Researcher: A loop tryptophan stands out at this site on our target, enamine/imine deaminase. The target sequence is MIQRFEVGSRFSEMAIHNGVAYLAGQVPLDDTADAYTQTQQVLAEIDKWLAKANSDKSKILMATVYLKEMADYAEMNRAWDEWVAPNNAPPRAAVEAKLANPNWKVEIVVTAAV

The binder is a nanobody, starting as EVQLVESGGGLVQPGGSLTLSCAASGSISDALAVAWYRQAPGKKRELVAGIKRLTGTEYMDSVKGRFTISRDNAKNSVYLQMNSLRAEDTAVYYCAAMLWDPSDPSTIKQYWGQGTLVTVSS

Modeller: Every structure and binding effect we discuss is computed rather than measured. Numbering runs sequentially along each chain, with no antibody scheme. Each design is built on, and compared with, the current lead, initially the starting nanobody.

Researcher: Does Gly50→Asp + Thr55→Ile + Ile108→Val weaken or strengthen binding?

Modeller: It weakens predicted binding. The first two substitutions lie in CDR2 and the third in CDR3. Neither this design nor the start can be placed reliably on the target, so contacts offer no explanation, and no single substitution takes the blame.

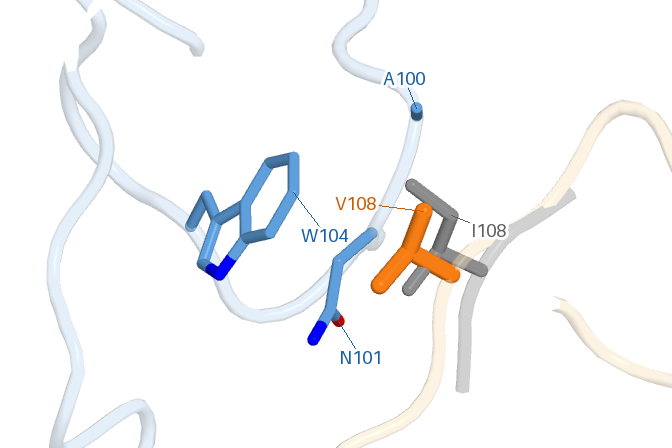
Ile108→Val, with the old side chain gray, the new one orange, and target Ala100, Asn101 and Trp104 blue. These views use one predicted model apiece and draw its polar contacts as dashes; some don't hold up in repeat predictions, and the text doesn't count them.

Researcher: Does Pro105→Asn outperform the current lead?

Modeller: No, the two are predicted to be on par. Replacing this rigid CDR3 proline with a more flexible, polar residue leaves the binding arrangement uncertain. The proline stays.

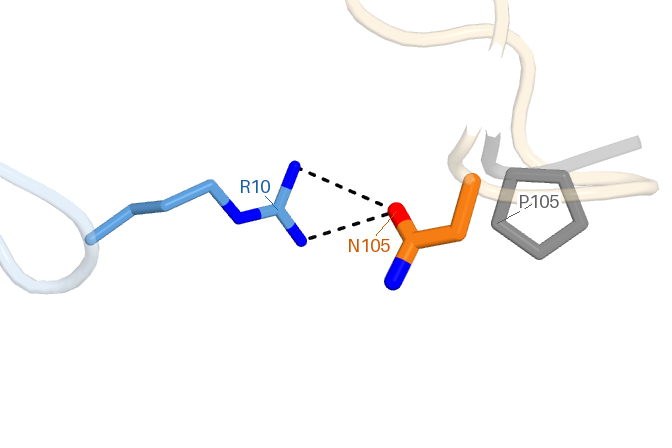
Pro105→Asn, with target Arg10.

Researcher: Should Ile108→His be avoided?

Modeller: Yes, modelled binding drops. This CDR3 position may prefer an aliphatic side chain to a polar ring, though neither design has a dependable pose to support that inference.

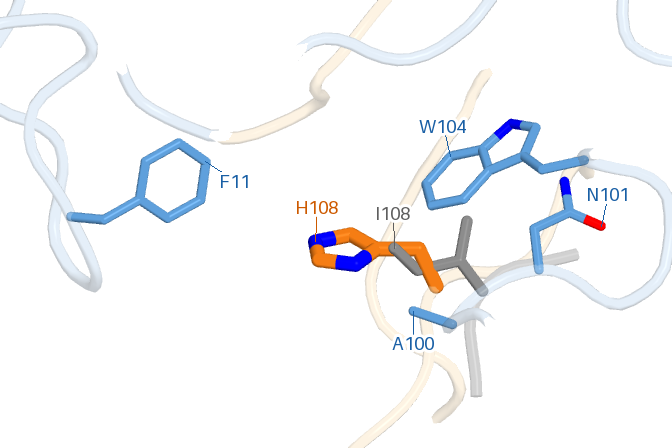
Ile108→His, with target Phe11, Ala100, Asn101 and Trp104.

Researcher: How does Lys52→Leu rate: helpful, harmful or neutral?

Modeller: Very helpful, by prediction, and it becomes the current lead. The nanobody now has a well-defined pose, with Leu52 in CDR2 resting against Glu45 on a target helix. Lysine might seem the natural partner for glutamate, but the spot seems to favor nonpolar packing, which the carbon stem of glutamate can offer.

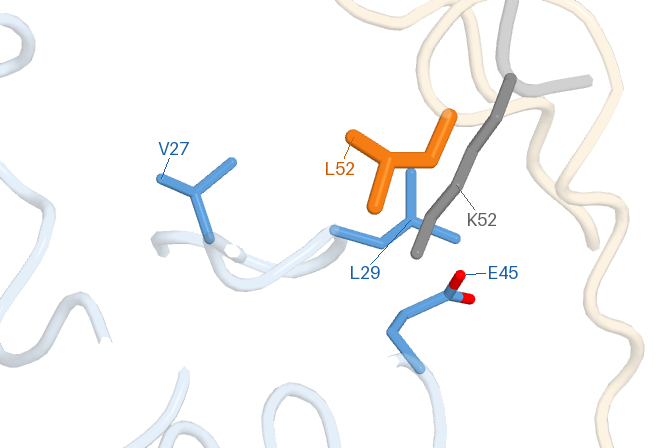
Lys52→Leu, with target Val27, Leu29 and Glu45.

Researcher: Is binding stronger or weaker with Leu52→Val?

Modeller: It is predicted to be far weaker, and the pose becomes uncertain. Valine is also nonpolar, but it is shorter and branches nearer the backbone, so it may fail to reach target Glu45 as leucine does.

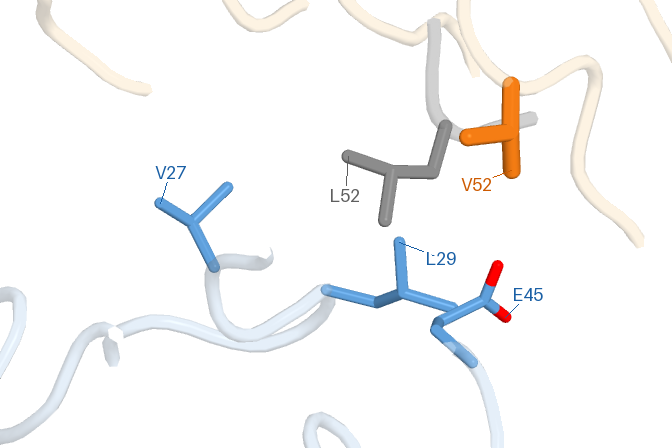
Leu52→Val, with target Val27, Leu29 and Glu45.

Researcher: Is it fair to say Glu58→Asn beats the current lead?

Modeller: No, computed binding is about the same, so Glu58 stays. This CDR2 glutamate forms a salt bridge with target Lys48 but sits near the like charge of target Glu45. Asparagine hydrogen-bonds to both and keeps the packing against target Leu29. Losing an attraction and a repulsion together may roughly cancel out.

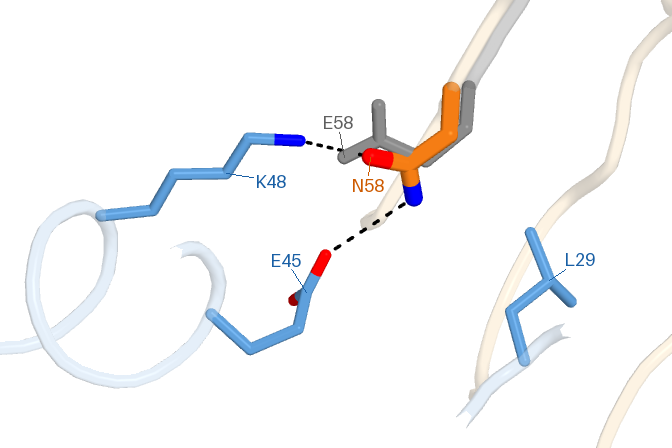
Glu58→Asn, with target Leu29, Glu45 and Lys48.

Researcher: Is Glu58→Pro one to avoid?

Modeller: Yes, expected binding falls sharply, and no reliable pose remains. Proline cannot offer target Lys48 the polar side chain that glutamate and asparagine do, and its ring may also distort the CDR2 backbone.

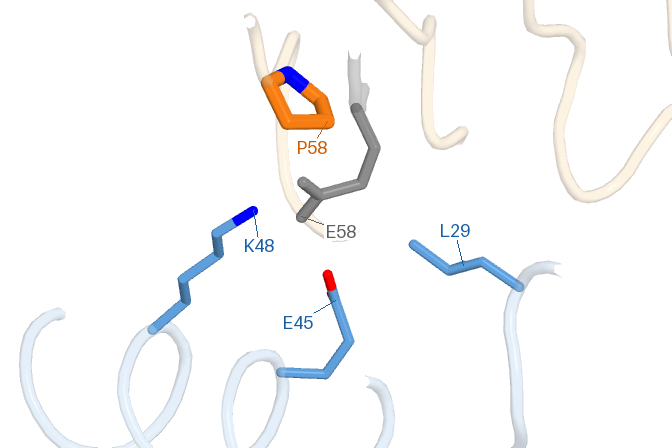
Glu58→Pro, with target Leu29, Glu45 and Lys48.

Researcher: Does Leu52→Phe help, hurt or make no difference?

Modeller: It hurts predicted binding badly. Where leucine lies against target Glu45, phenylalanine gives no trustworthy placement. Since the smaller valine also fares poorly, shape probably matters here as well as hydrophobicity.

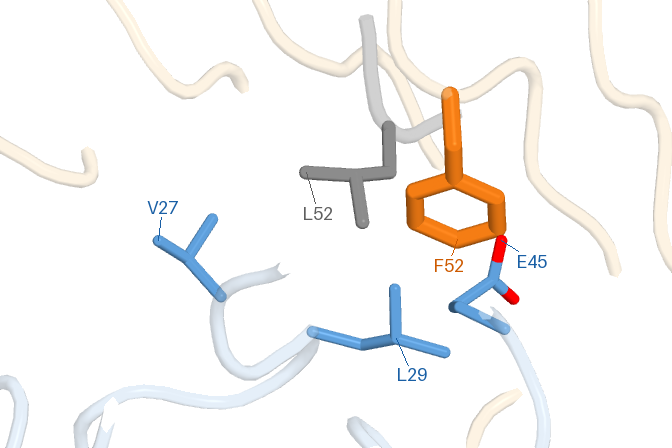
Leu52→Phe, with target Val27, Leu29 and Glu45.

Researcher: Does Arg53→Trp strengthen or weaken binding?

Modeller: It greatly weakens modelled binding. Arg53 in CDR2 lies against target Phe11 and Glu13, forming a salt bridge with the latter, a strand residue. Tryptophan touches both but cannot pair charges. The backbone of binder Thr57 gains a hydrogen bond to target Lys48, apparently poor compensation for the lost bridge.

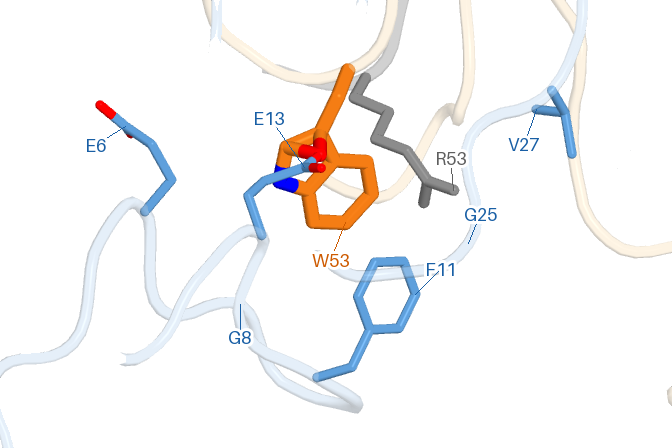
Arg53→Trp, with target residues including Glu6, Phe11 and Glu13.

Researcher: Would Trp100→Arg outperform the current lead?

Modeller: No, it is predicted to fall far behind. Binder Trp100 in CDR3 only grazes target Arg10, so that contact hardly explains why the pose becomes uncertain. Bringing a second positive charge near Arg10 is one possible cause.

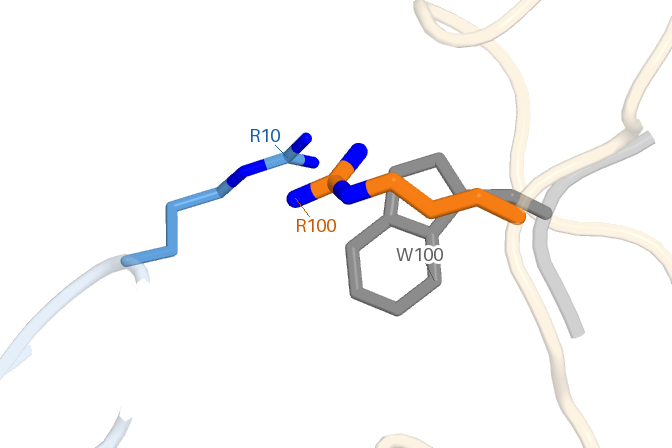
Trp100→Arg, with target Arg10.

Researcher: Should we avoid Leu52→Trp?

Modeller: Yes, computed binding drops steeply, and the nanobody has no settled placement. The double ring is probably too bulky for the space leucine fills beside target Glu45. Leucine ranks well above lysine, valine and both aromatics here.

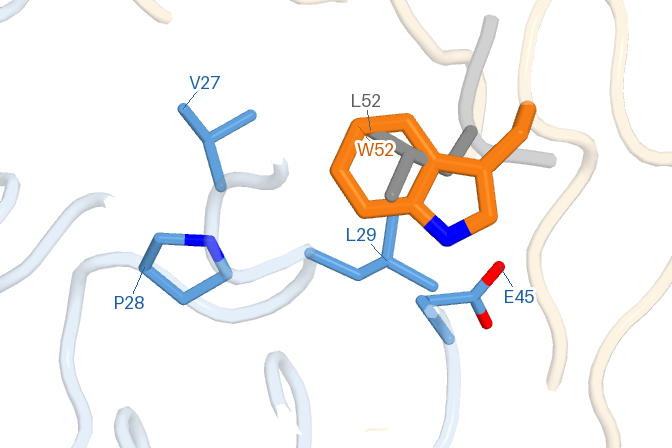
Leu52→Trp, with target Val27, Pro28, Leu29 and Glu45.

Researcher: Is Gly50→Met helpful, harmful or neutral?

Modeller: Very harmful to predicted binding. Gly50 in CDR2 just brushes target Leu29, and methionine leaves no dependable pose. A light contact can look like a gap to fill, but there may be no room for a side chain.

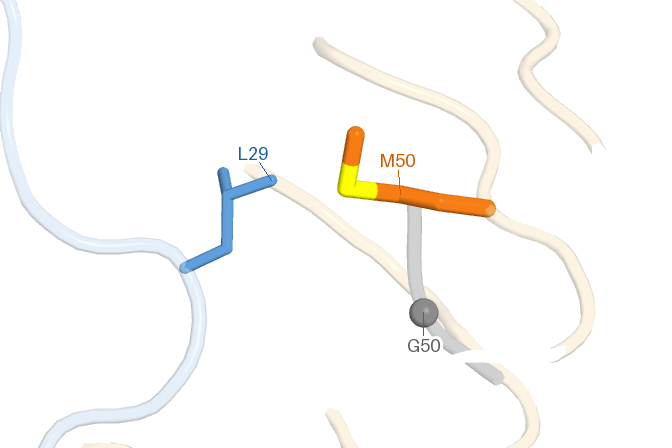
Gly50→Met, with target Leu29.

Researcher: Does Met98→Gln weaken or strengthen binding?

Modeller: It strengthens predicted binding and joins Leu52 in the current lead. Methionine at this CDR3 position rests against target Asp31 and Trp104. Glutamine keeps the Asp31 packing and hydrogen-bonds to the target's Asn101, Trp104 and Leu29 backbone. Its amide, both donor and acceptor, links two target loops, which seems to outweigh the lost packing of binder Thr107 against target Pro102.

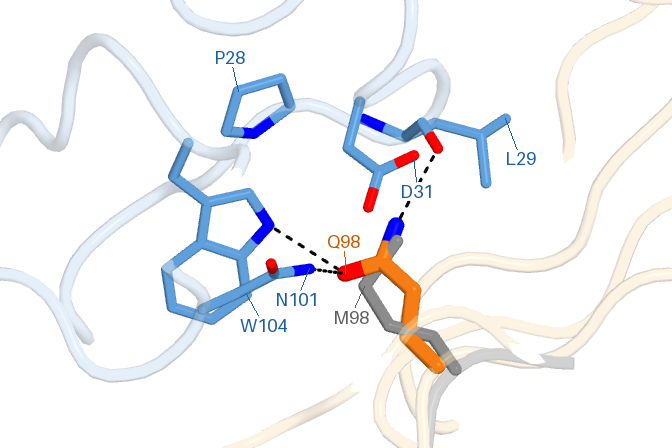
Met98→Gln, with target Pro28, Leu29, Asp31, Asn101 and Trp104.

Researcher: Does Ala33→Leu do better than the current lead?

Modeller: No, it is predicted to do far worse. In CDR1, leucine turns alanine's faint contact with target Leu29 into real packing, and binder Thr107 regains target Pro102. However, binder Gln98 trades its hydrogen bond to the Leu29 backbone for one to target Asp31, and both it and binder Gln110 stop packing against Asp31. The extra bulk may displace that polar network.

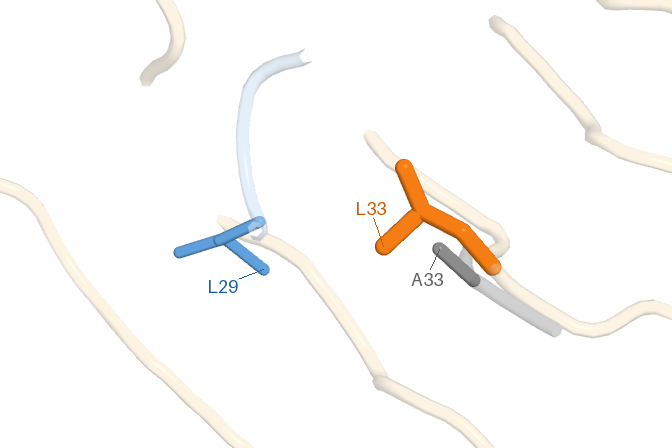
Ala33→Leu, with target Leu29.

Researcher: Should Gln98→Leu + Trp100→Gln + Thr107→Tyr be avoided?

Modeller: Yes, expected binding falls a long way, with no reliable pose. In the current lead's CDR3, Gln98 supplies hydrogen bonds, Trp100 lies against target Arg10, and Thr107 skims target Ala100 and Pro102. Leucine's side chain cannot hydrogen-bond, glutamine lacks tryptophan's broad face, and tyrosine adds bulk. Any of these could contribute.

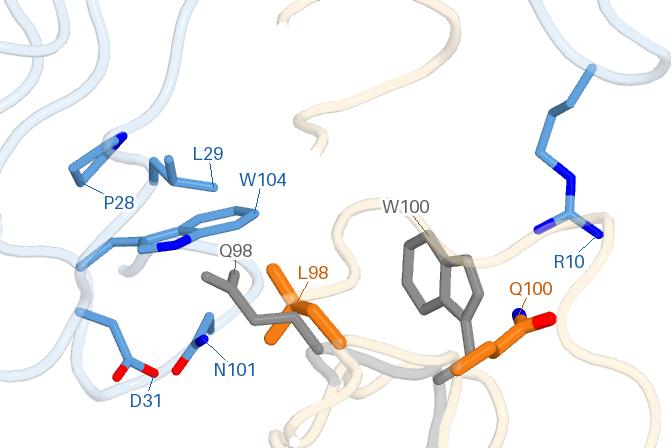
Gln98→Leu + Trp100→Gln, with target residues including Arg10, Asp31, Asn101 and Trp104.

Researcher: How would you rate Gly50→Ile?

Modeller: It hurts modelled binding severely. Glycine's slight contact with target Leu29 gives way to an uncertain pose. Together with methionine, and less directly the design containing aspartate, this suggests the position needs glycine's small size or backbone freedom.

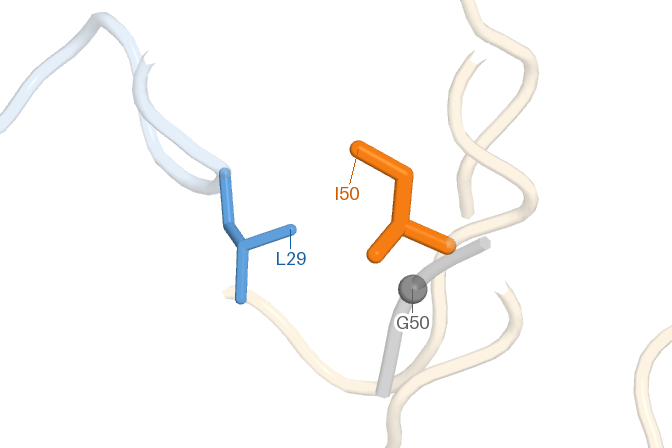
Gly50→Ile, with target Leu29.

Researcher: Is binding weaker or stronger with Ile108→Ser?

Modeller: Far weaker, by prediction. Ile108 makes a backbone-to-backbone hydrogen bond with target Ala100 and nestles against target Ala100, Asn101 and Trp104. Serine keeps that bond and adds another to the same backbone, but loses the packing. Binder Gln98 and Gln110 also lose their packing against target Asp31. Nonpolar coverage seems worth more here than an extra hydrogen bond.

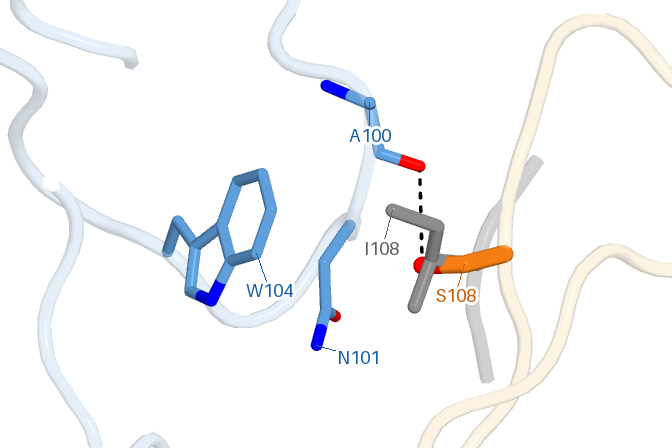
Ile108→Ser, with target Ala100, Asn101 and Trp104.

Researcher: Does Gly56→Ser + Ile108→Val + Gln110→Thr outperform the current lead?

Modeller: Yes, predicted binding improves, and all three are carried forward. In CDR2, Ser56 hydrogen-bonds to target Glu45, which glycine scarcely reaches. In CDR3, Val108 preserves isoleucine's contacts, while Thr110 keeps glutamine's packing and hydrogen bond with target Asp31 and adds bonds to target Asn101 and Asn103.

Elsewhere, binder Leu32 gains packing against target Phe11, and binder Thr55 and Gln98 gain hydrogen bonds to the target's Glu6 and Pro28 backbone, respectively. Small hydroxyl side chains plausibly suit these polar surroundings, but the credit belongs to the combination.

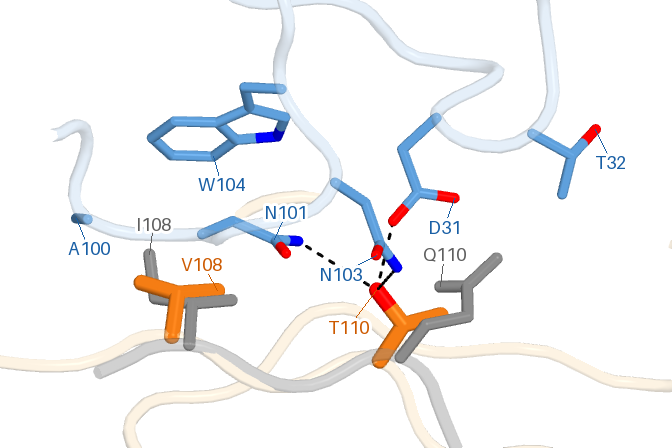
Ile108→Val + Gln110→Thr, with target residues including Asp31, Ala100, Asn101, Asn103 and Trp104.

Researcher: Is Asp30→Tyr + Ser106→Trp + Thr110→Glu one to avoid?

Modeller: Yes, computed binding drops heavily. Binder Tyr30 in CDR1 keeps aspartate's hydrogen bond to target Ser9 and adds packing against target Arg10. In CDR3, Trp106 finds no steady partner where serine brushes target Ala100. Glu110 retains only the bond to target Asn103 and puts negative charge beside target Asp31.

Binder Arg53 gains a hydrogen bond to the target's Gly25 backbone, but the contacts just gained by binder Leu32, Thr55 and Gln98 disappear. Charge repulsion is a plausible cause, though no substitution is isolated.

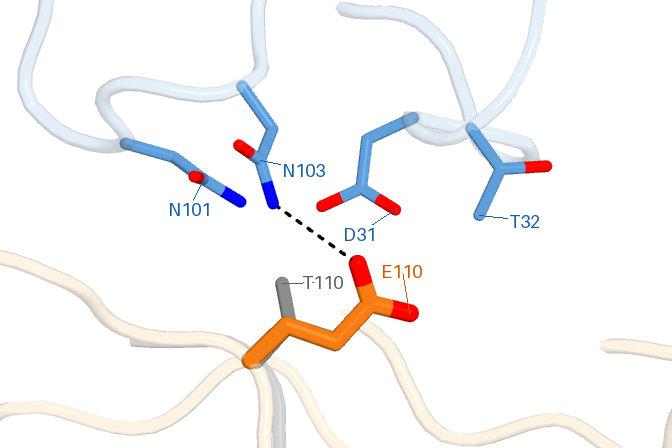
Thr110→Glu, with target Asp31, Thr32, Asn101 and Asn103.

Researcher: Which design ranks highest overall?

Modeller: The one carrying Lys52→Leu + Gly56→Ser + Met98→Gln + Ile108→Val + Gln110→Thr. It has a confidently modelled interface and is predicted to bind far better than the start. Its sequence is EVQLVESGGGLVQPGGSLTLSCAASGSISDALAVAWYRQAPGKKRELVAGILRLTSTEYMDSVKGRFTISRDNAKNSVYLQMNSLRAEDTAVYYCAAQLWDPSDPSTVKTYWGQGTLVTVSS

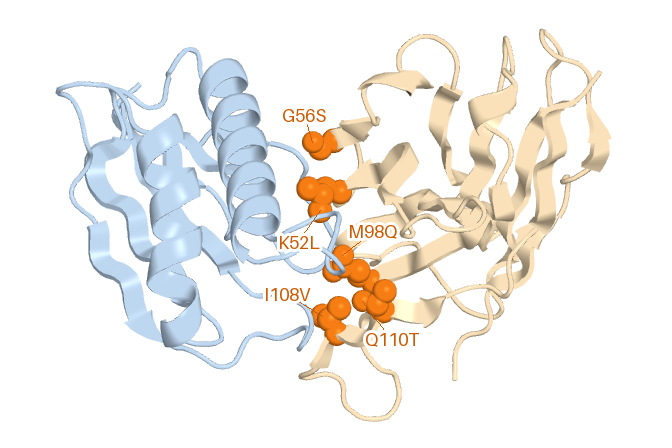
The whole final complex, with the target pale blue, the binder pale orange, and side chains differing from the start as orange spheres.

Researcher: What does this target want from a binder?

Modeller: The predictions favor an interface carried by CDR2 and CDR3. In CDR2, that means leucine at 52 against target Leu29 and Glu45, arginine at 53 to pair with target Glu13, glycine at 50, and glutamate or asparagine at 58 facing target Lys48. In CDR3, they favor glutamine at 98 to hydrogen-bond across the target's loops, and a branched aliphatic residue at 108 against target Trp104. Serine at 56 and threonine at 110 are favored as a set with valine at 108.

They argue against added bulk at binder positions 33 and 50, valine, lysine or aromatics at 52, tryptophan at 53, proline at 58, arginine in place of Trp100, and polar residues at 108. Less certainly, they also disfavor a negative charge at 110, beside target Asp31.